Fitting a minibinder to ribosome-binding factor A

This site on ribosome-binding factor A from Mycoplasmatota poses a mixed chemical problem. Its helices, strands and loops present greasy side chains among charged and polar groups, and a binder must cover the first without leaving the others cut off from water or a partner. All structures and binding effects described here are computed, not measured.

Target sequence: MTNDINHARKTSLLLKLIGDSFYELQDFNVTNVAINDVTLTLDGSYAKVYVTFFKDKARYLEKLQKMSPFIRSVVARNWNYKKLPELEFIIDTVEPEASRIEKILKDIKD

Starting binder, 80 residues: SELVELLEKQLKDPEFDPGKFLYAVAKIVKKAEDPKALAEGIEILIKAKEEAEKEGNEEKAFAIHNMMMRVRFQLEFPLN

Predicted structure:
């Protein structure tokens, strides 16, 4: 259905724009942060942004949480859909899913 | 591919810089729509991450992880 395709496109755009917004934060080393995943509710009202940090995890998480309204305003500049989600930044304590990556790679090679 | 060539060049640079790596590769990944090129890129990144970890270069390993997540996400959720 077209809603499933649009939901995936919204999620992909959201990850891109959030990542771009990190370059606009003061005293924020973009290389210290990786976005592991983004999930968006079906109605588009809310997104969870799963992040991990190289160092200074508590300080960087606090920065992202405090700057969430600013990040949201930066995302809004290029957001093409009516509803802009609220953003929640969550430390991802689970390592990237190696088996998920292997499965994606196998499917492409076939 | 342009992605594979860039990765090999950046990862072999003895003066590896995480910021330069992330910025340069992300620009090319955004334009890459060929799943096979993206998959080849991930395989190169996996091997390079293992090498960085064996060398104790945790900053380089994290930069490689960061790029792996970008390429994986583009494979899993293509913009088109």
């Amino acid at each position: 259905m077209t809603n499933d395709i649009n939901h995936a496109r919204k999620t992909s755009l959201l990850l891109k724009l959030i990542g771009d917004s990190f370059y606009e934060l003061q005293d924020f080393n973009v290389t210290n942060v990786a976005i592991n995943d983004v999930t968006l509710t079906l109605d588009g009202s809310y997104a969870k942004v799963y992040v991990t940090f190289f160092k200074d995890k508590a300080r960087y998480l606090e920065k992202l949480q405090k700057m969430s309204p600013f990040i949201r305003s930066v995302v809004a500049r290029n957001w093409n859909y009516k509803k802009l989600p609220e953003l929640e930044f969550i430390i991802d304590t689970v390592e990237p899913e190696a088996s998920r990556i292997e499965k994606i790679l196998k499917d492409i090679k076939d | 591919s342009e992605l594979v060539e860039l990765l090999e060049k950046q990862l072999k640079d003895p003066e590896f810089d995480p910021g330069k790596f992330l910025y340069a590769v992300a620009k090319i990944v955004k334009k890459a729509e060929d799943p096979k090129a993206l998959a080849e890129g991930i395989e190169i990144l996996i091997k390079a991450k293992e090498e960085a970890e064996k060398e104790g270069n945790e900053e380089k390993a994290f930069a490689i992880h960061n790029m792996m997540m970008r390429v994986r996400f583009q494979l899993e959720f293509p913009l088109n």

Each mutant is made from the best design so far and compared with it. Swaps are always in the binder, and they carry forward only when the mutant is an improvement.

When A to L at position 39 and F to S at position 62 are applied, binding is predicted to weaken sharply. Binder F62, on helix 4, lies against target N32, V33, A34, T52, F53 and F54, while binder A39 only grazes the target. The mutant has no reliable modelled placement, plausibly because a small, polar serine cannot cover the ring's patch.

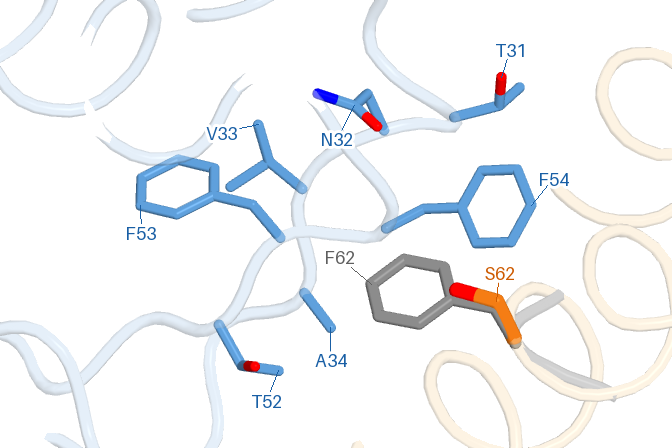
F to S at position 62, overlaid on the earlier pose, with the old side chain gray, the new one orange and target residues, including V33, A34 and F54, blue. Each close-up shows one of several predicted models, with close polar atoms joined by dashes; some don't hold up in repeat predictions, and the text doesn't count them.

With E to D at position 76 and N to Y at position 80, the result is a looser predicted binder. The shorter acid settles against target I104, and the tyrosine, like the asparagine, only brushes target R9. Charge beside a greasy residue may be costly, but the contacts offer no clear explanation.

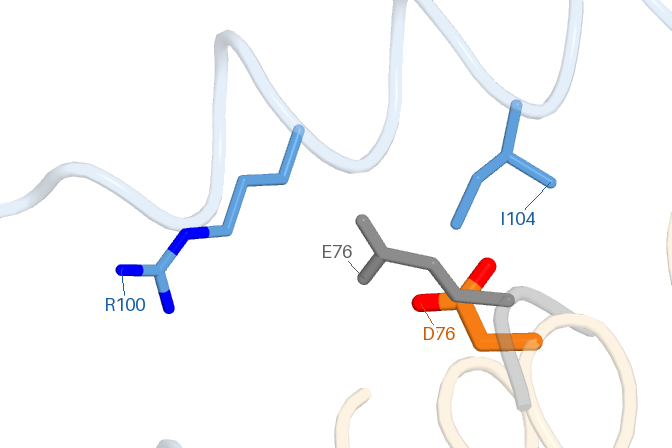
E to D at position 76, with target R100 and I104.

Introducing I to M at position 42 and R to H at position 72 lowers predicted affinity. Binder I42, on helix 3, rests on target I101 and L105, while binder R72 hydrogen-bonds to the backbone of target N36 and lies along I101 and I104. Neither replacement holds a steady contact, so either loss could matter.

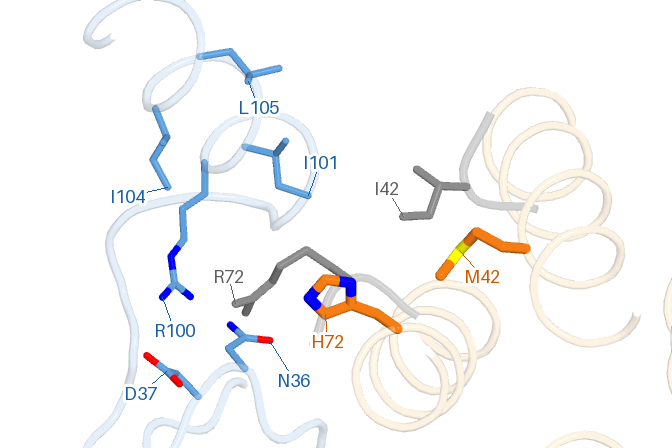
R to H at position 72 and I to M at position 42, with target N36, I101, I104 and L105.

With N to L at position 66 and E to R at position 76, binding is expected to weaken. Binder N66 hydrogen-bonds to the backbone of target V33. Leucine touches target T31, V33 and A34 but cannot supply that bond, perhaps leaving a covered polar group unpaired. The new arginine finds no lasting partner.

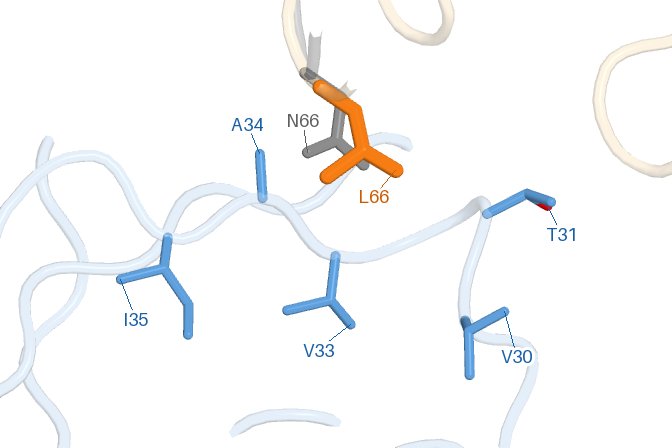
N to L at position 66, with target T31, V33 and A34.

The mutant with Q to K at position 10 and R to L at position 70 is a tighter predicted binder, and both swaps are kept. Position 10, on helix 1, makes no steady contact either way, and position 70 skims target L15 before and after. Binder K30 no longer sits near the like charge of target K16, which may help, though neither swap can be credited alone.

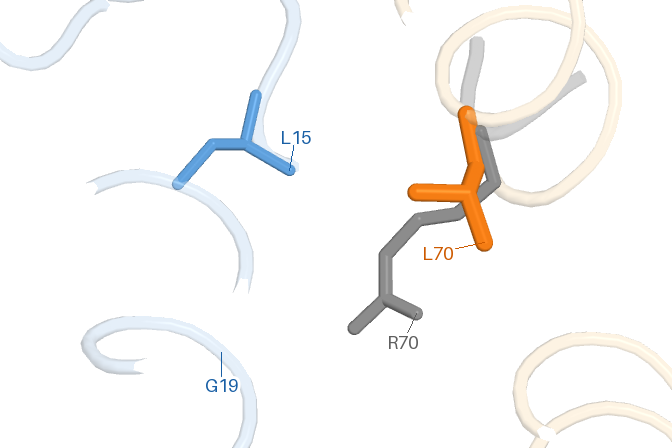
R to L at position 70, with target L15 and G19.

Introducing R to D at position 72 and N to D at position 80 greatly lowers predicted affinity. Binder D72 gains a salt bridge to target R100 but gives up arginine's backbone bond to target N36 and its packing on I101. Position 80 loses a faint contact. Arginine's reach and hydrogen bonding may be worth more here than matching charges.

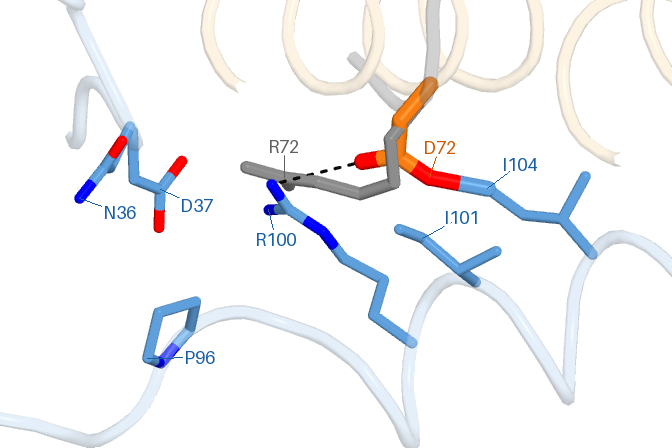
R to D at position 72, with target N36, R100, I101 and I104.

When A to Y at position 48, F to W at position 62 and F to E at position 77 are applied, modelled binding weakens drastically. No dependable placement emerges. Binder A48 had no steady contact, and binder F77 lay on target A8. Tryptophan may be too bulky for the patch around target A34 and F54, but the other swaps could also be responsible.

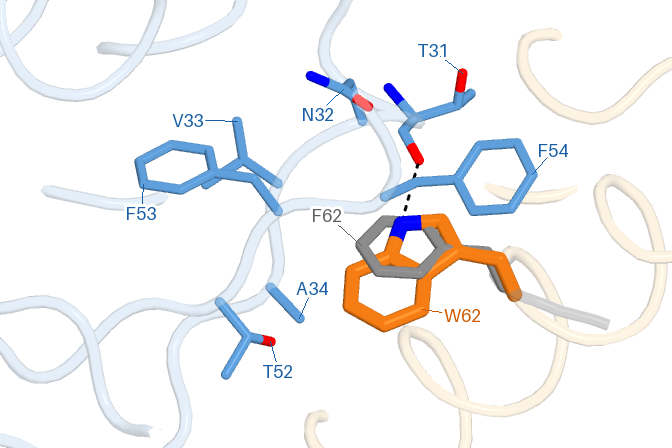
F to W at position 62, with target V33, A34, F53 and F54.

Pairing I to W at position 46 with P to L at position 78 gives a tighter predicted binder, which becomes the best design so far. Where isoleucine hardly reached target I101, tryptophan spreads from helix 3 across A98, I101 and E102. Binder L78 has no steady contact, but on helix 2, binder L22 and Y23 gain packing on target V30. Either added burial or the removal of a helix-disrupting proline could explain the gain.

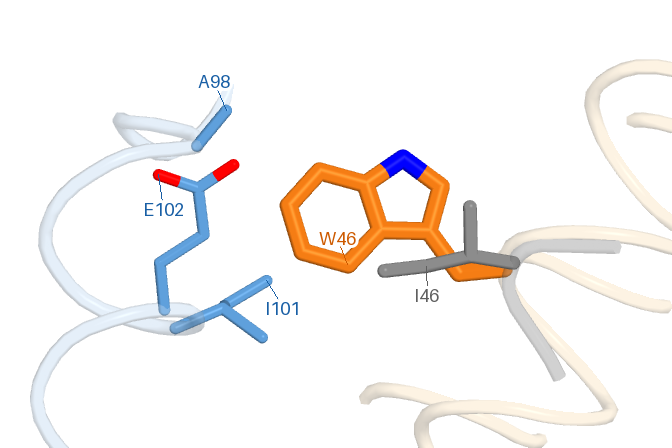
I to W at position 46, with target A98, I101 and E102.

Introducing M to I at position 69 and L to F at position 75 cuts predicted affinity steeply. Position 69 moves from target P96 to I35 and E97, while position 75 stays on target I104 and I108. Binder F62 loses target A34, and binder H65 and R72 lose polar links to target N36 and D37, respectively. The branched isoleucine or the larger ring may shift helix 4.

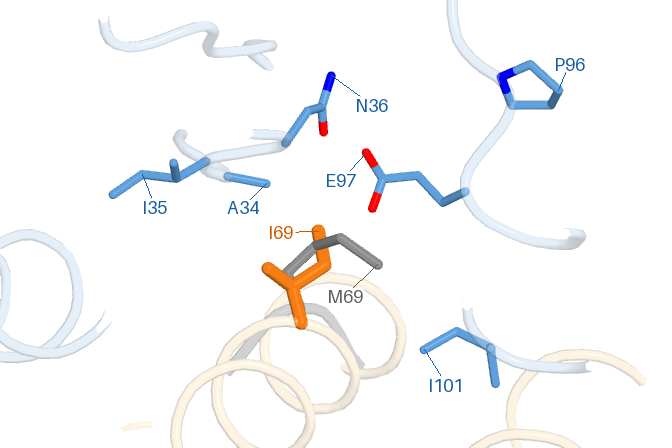
M to I at position 69, with target I35, P96 and E97.

When W to I at position 46, N to S at position 66 and L to K at position 75 are applied, binding is predicted to strengthen. All three are kept, so the tryptophan goes. The restored isoleucine meets target I101 and L105, serine preserves the bond to the target V33 backbone, and lysine lightly touches target D107 and I108. Binder E58 and F62 gain contact with target F54 and T31, respectively, suggesting better seating overall.

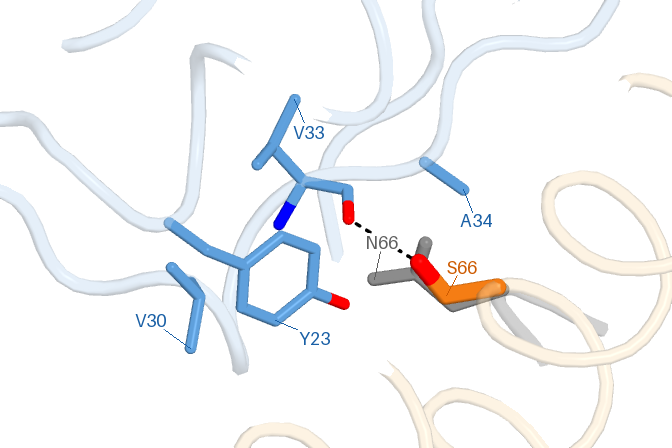
N to S at position 66, with target V30, V33 and A34.

The mutant with F to V at position 62 and M to K at position 69 is a far looser predicted binder and cannot be placed with confidence. Valine is greasy but probably too small to replace the ring. Lysine also brings a positive charge to where methionine lay against target I35, N36 and the positive R100.

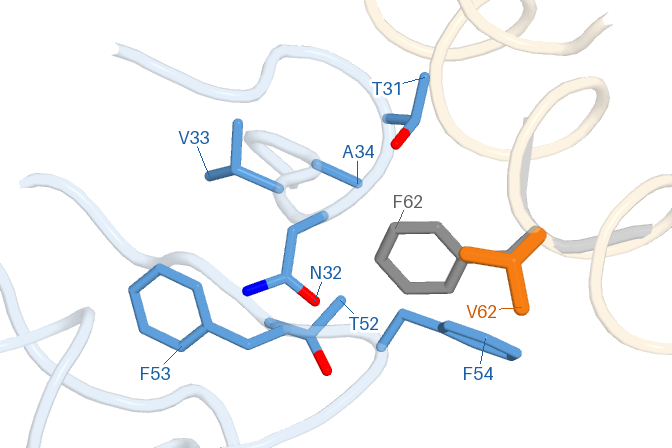
F to V at position 62, overlaid on the earlier pose, with target T31, A34 and F54.

Introducing F to V at position 73 and N to Y at position 80 leaves predicted affinity about the same, so neither is kept. Valine retains target L15 and trades I35 and N36 for K16. Tyrosine adds target A8 while keeping the backbone bond to R9. Binder H65 loses its bond to target N36, so that bond may be dispensable or offset here.

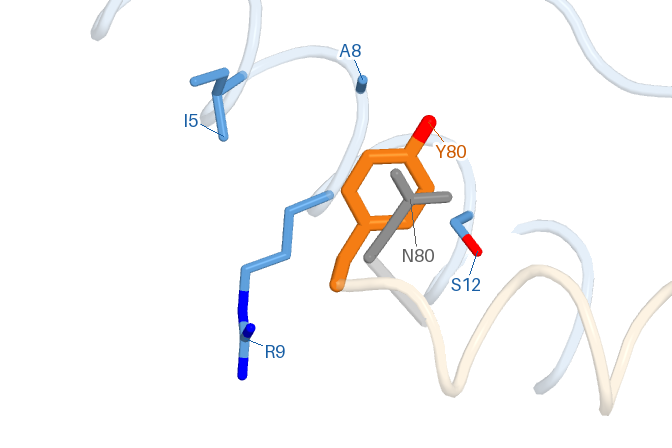
N to Y at position 80, with target A8, R9 and S12.

With S to N at position 66 and N to Q at position 80, binding is expected to stay much as it is, and the best design so far stands. Asparagine bonds to the backbone of target V30 as well as V33, and glutamine adds packing on target A8. Extra contacts need not improve a design, and either small polar residue seems to serve at position 66.

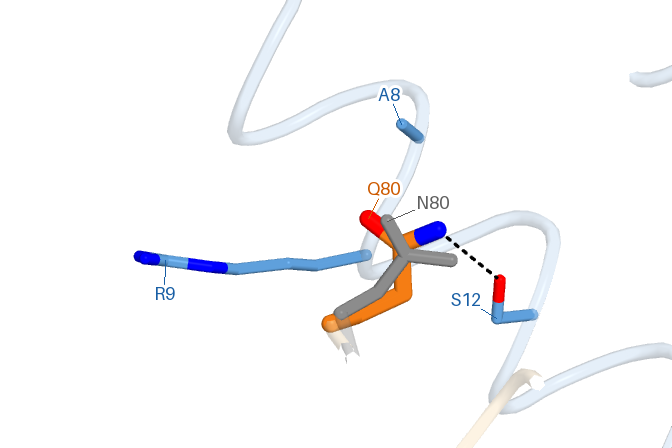
N to Q at position 80, with target A8, R9 and S12.

Combining L to W at position 22 with E to H at position 76 yields a much looser predicted binder. Tryptophan touches target Y23, V30 and T31, just as leucine did. Histidine replaces a repulsion from target D107 with a hydrogen bond. However, binder R72 now pairs with target D107 and loses the N36 backbone, while binder K30 loses its salt bridge to target E24. These changes may outweigh the local gain.

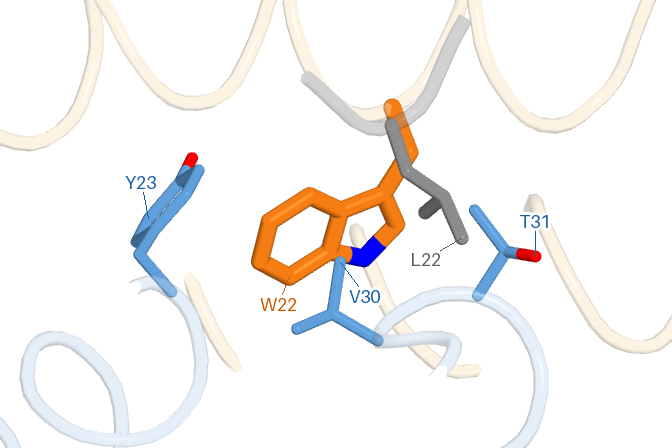
L to W at position 22, with target Y23, V30 and T31.

Introducing K to R at position 49, F to Q at position 62 and M to E at position 68 sharply reduces predicted affinity, leaving the bound arrangement uncertain. Arginine could in principle keep lysine's salt bridge to target E97. The likelier costs are a polar amide in place of the ring and an acid where methionine met target I101.

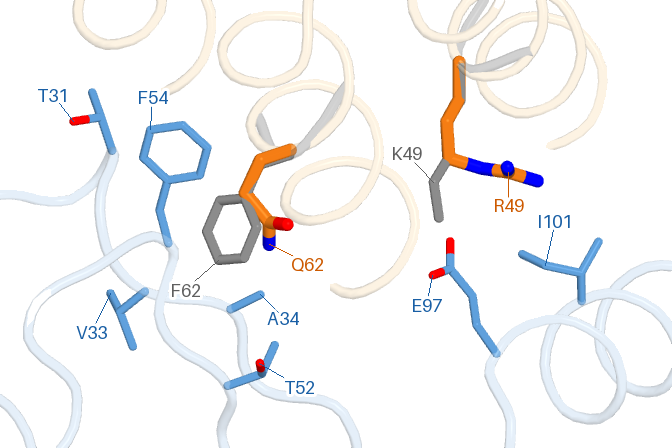
F to Q at position 62 and K to R at position 49, overlaid on the earlier pose, with target A34, F54 and E97.

When F to P at position 62, H to D at position 65 and F to E at position 73 are applied, binding is predicted to weaken severely, and no convincing complex forms. The swaps remove the rings that lay on target F54 and L15, along with the histidine that bonded to target N36. Proline may also distort helix 4.

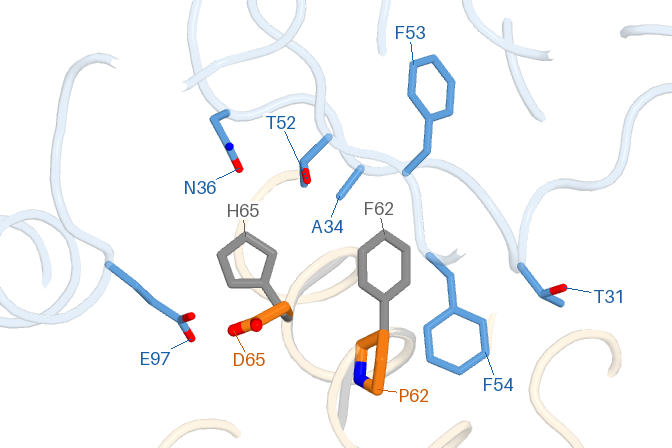
F to P at position 62 and H to D at position 65, overlaid on the earlier pose, with target A34, N36 and F54.

The mutant with E to Y at position 59, F to L at position 62 and E to S at position 76 is a far looser predicted binder, with no trustworthy placement. Binder E59 and F62 both leaned on target F54, and leucine may lack the flat face this patch suits. Any benefit from removing the acid near target D107 fails to compensate.

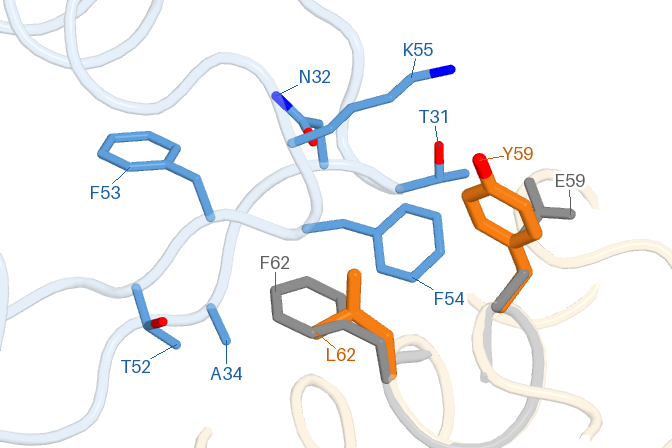
F to L at position 62 and E to Y at position 59, overlaid on the earlier pose, with target A34, F53 and F54.

The best design overall is predicted to bind far better than the start, through a confidently modelled interface. It carries Q to K at position 10, N to S at position 66, R to L at position 70, L to K at position 75 and P to L at position 78.

Final sequence: SELVELLEKKLKDPEFDPGKFLYAVAKIVKKAEDPKALAEGIEILIKAKEEAEKEGNEEKAFAIHSMMMLVRFQKEFLLN

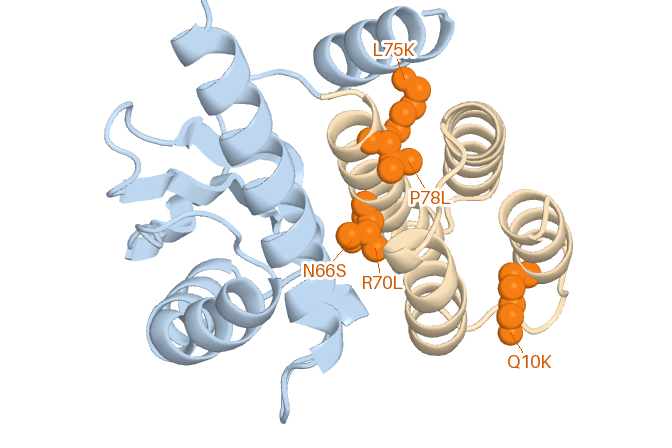
The final complex, with the target pale blue, the binder pale orange and side chains that differ from the start as orange spheres.

The predictions favor an interface carried by binder helix 4, with phenylalanine at position 62 against the target's strands and F54. Every mutant that replaces it, whether with a smaller, larger or polar residue, fares far worse, although each carries other swaps too. They also favor side chains that hydrogen-bond to the target backbone: serine or asparagine at position 66 for V33, and arginine at position 72 for N36.

Around these, the favored binder has greasy side chains of moderate size: L22 and L70 near target Y23, M69 on target I35, and I42, I46 and M68 along the target helix bearing I101 to I108. Positions 46, 73 and 80 appear more forgiving. The predictions argue against shortening binder R72, removing the polar group at position 66 or putting charges at positions 68 and 69, and less certainly against bulky rings at positions 22 and 75. On this target, a new salt bridge appears to be a poor trade for an existing hydrogen bond to the backbone.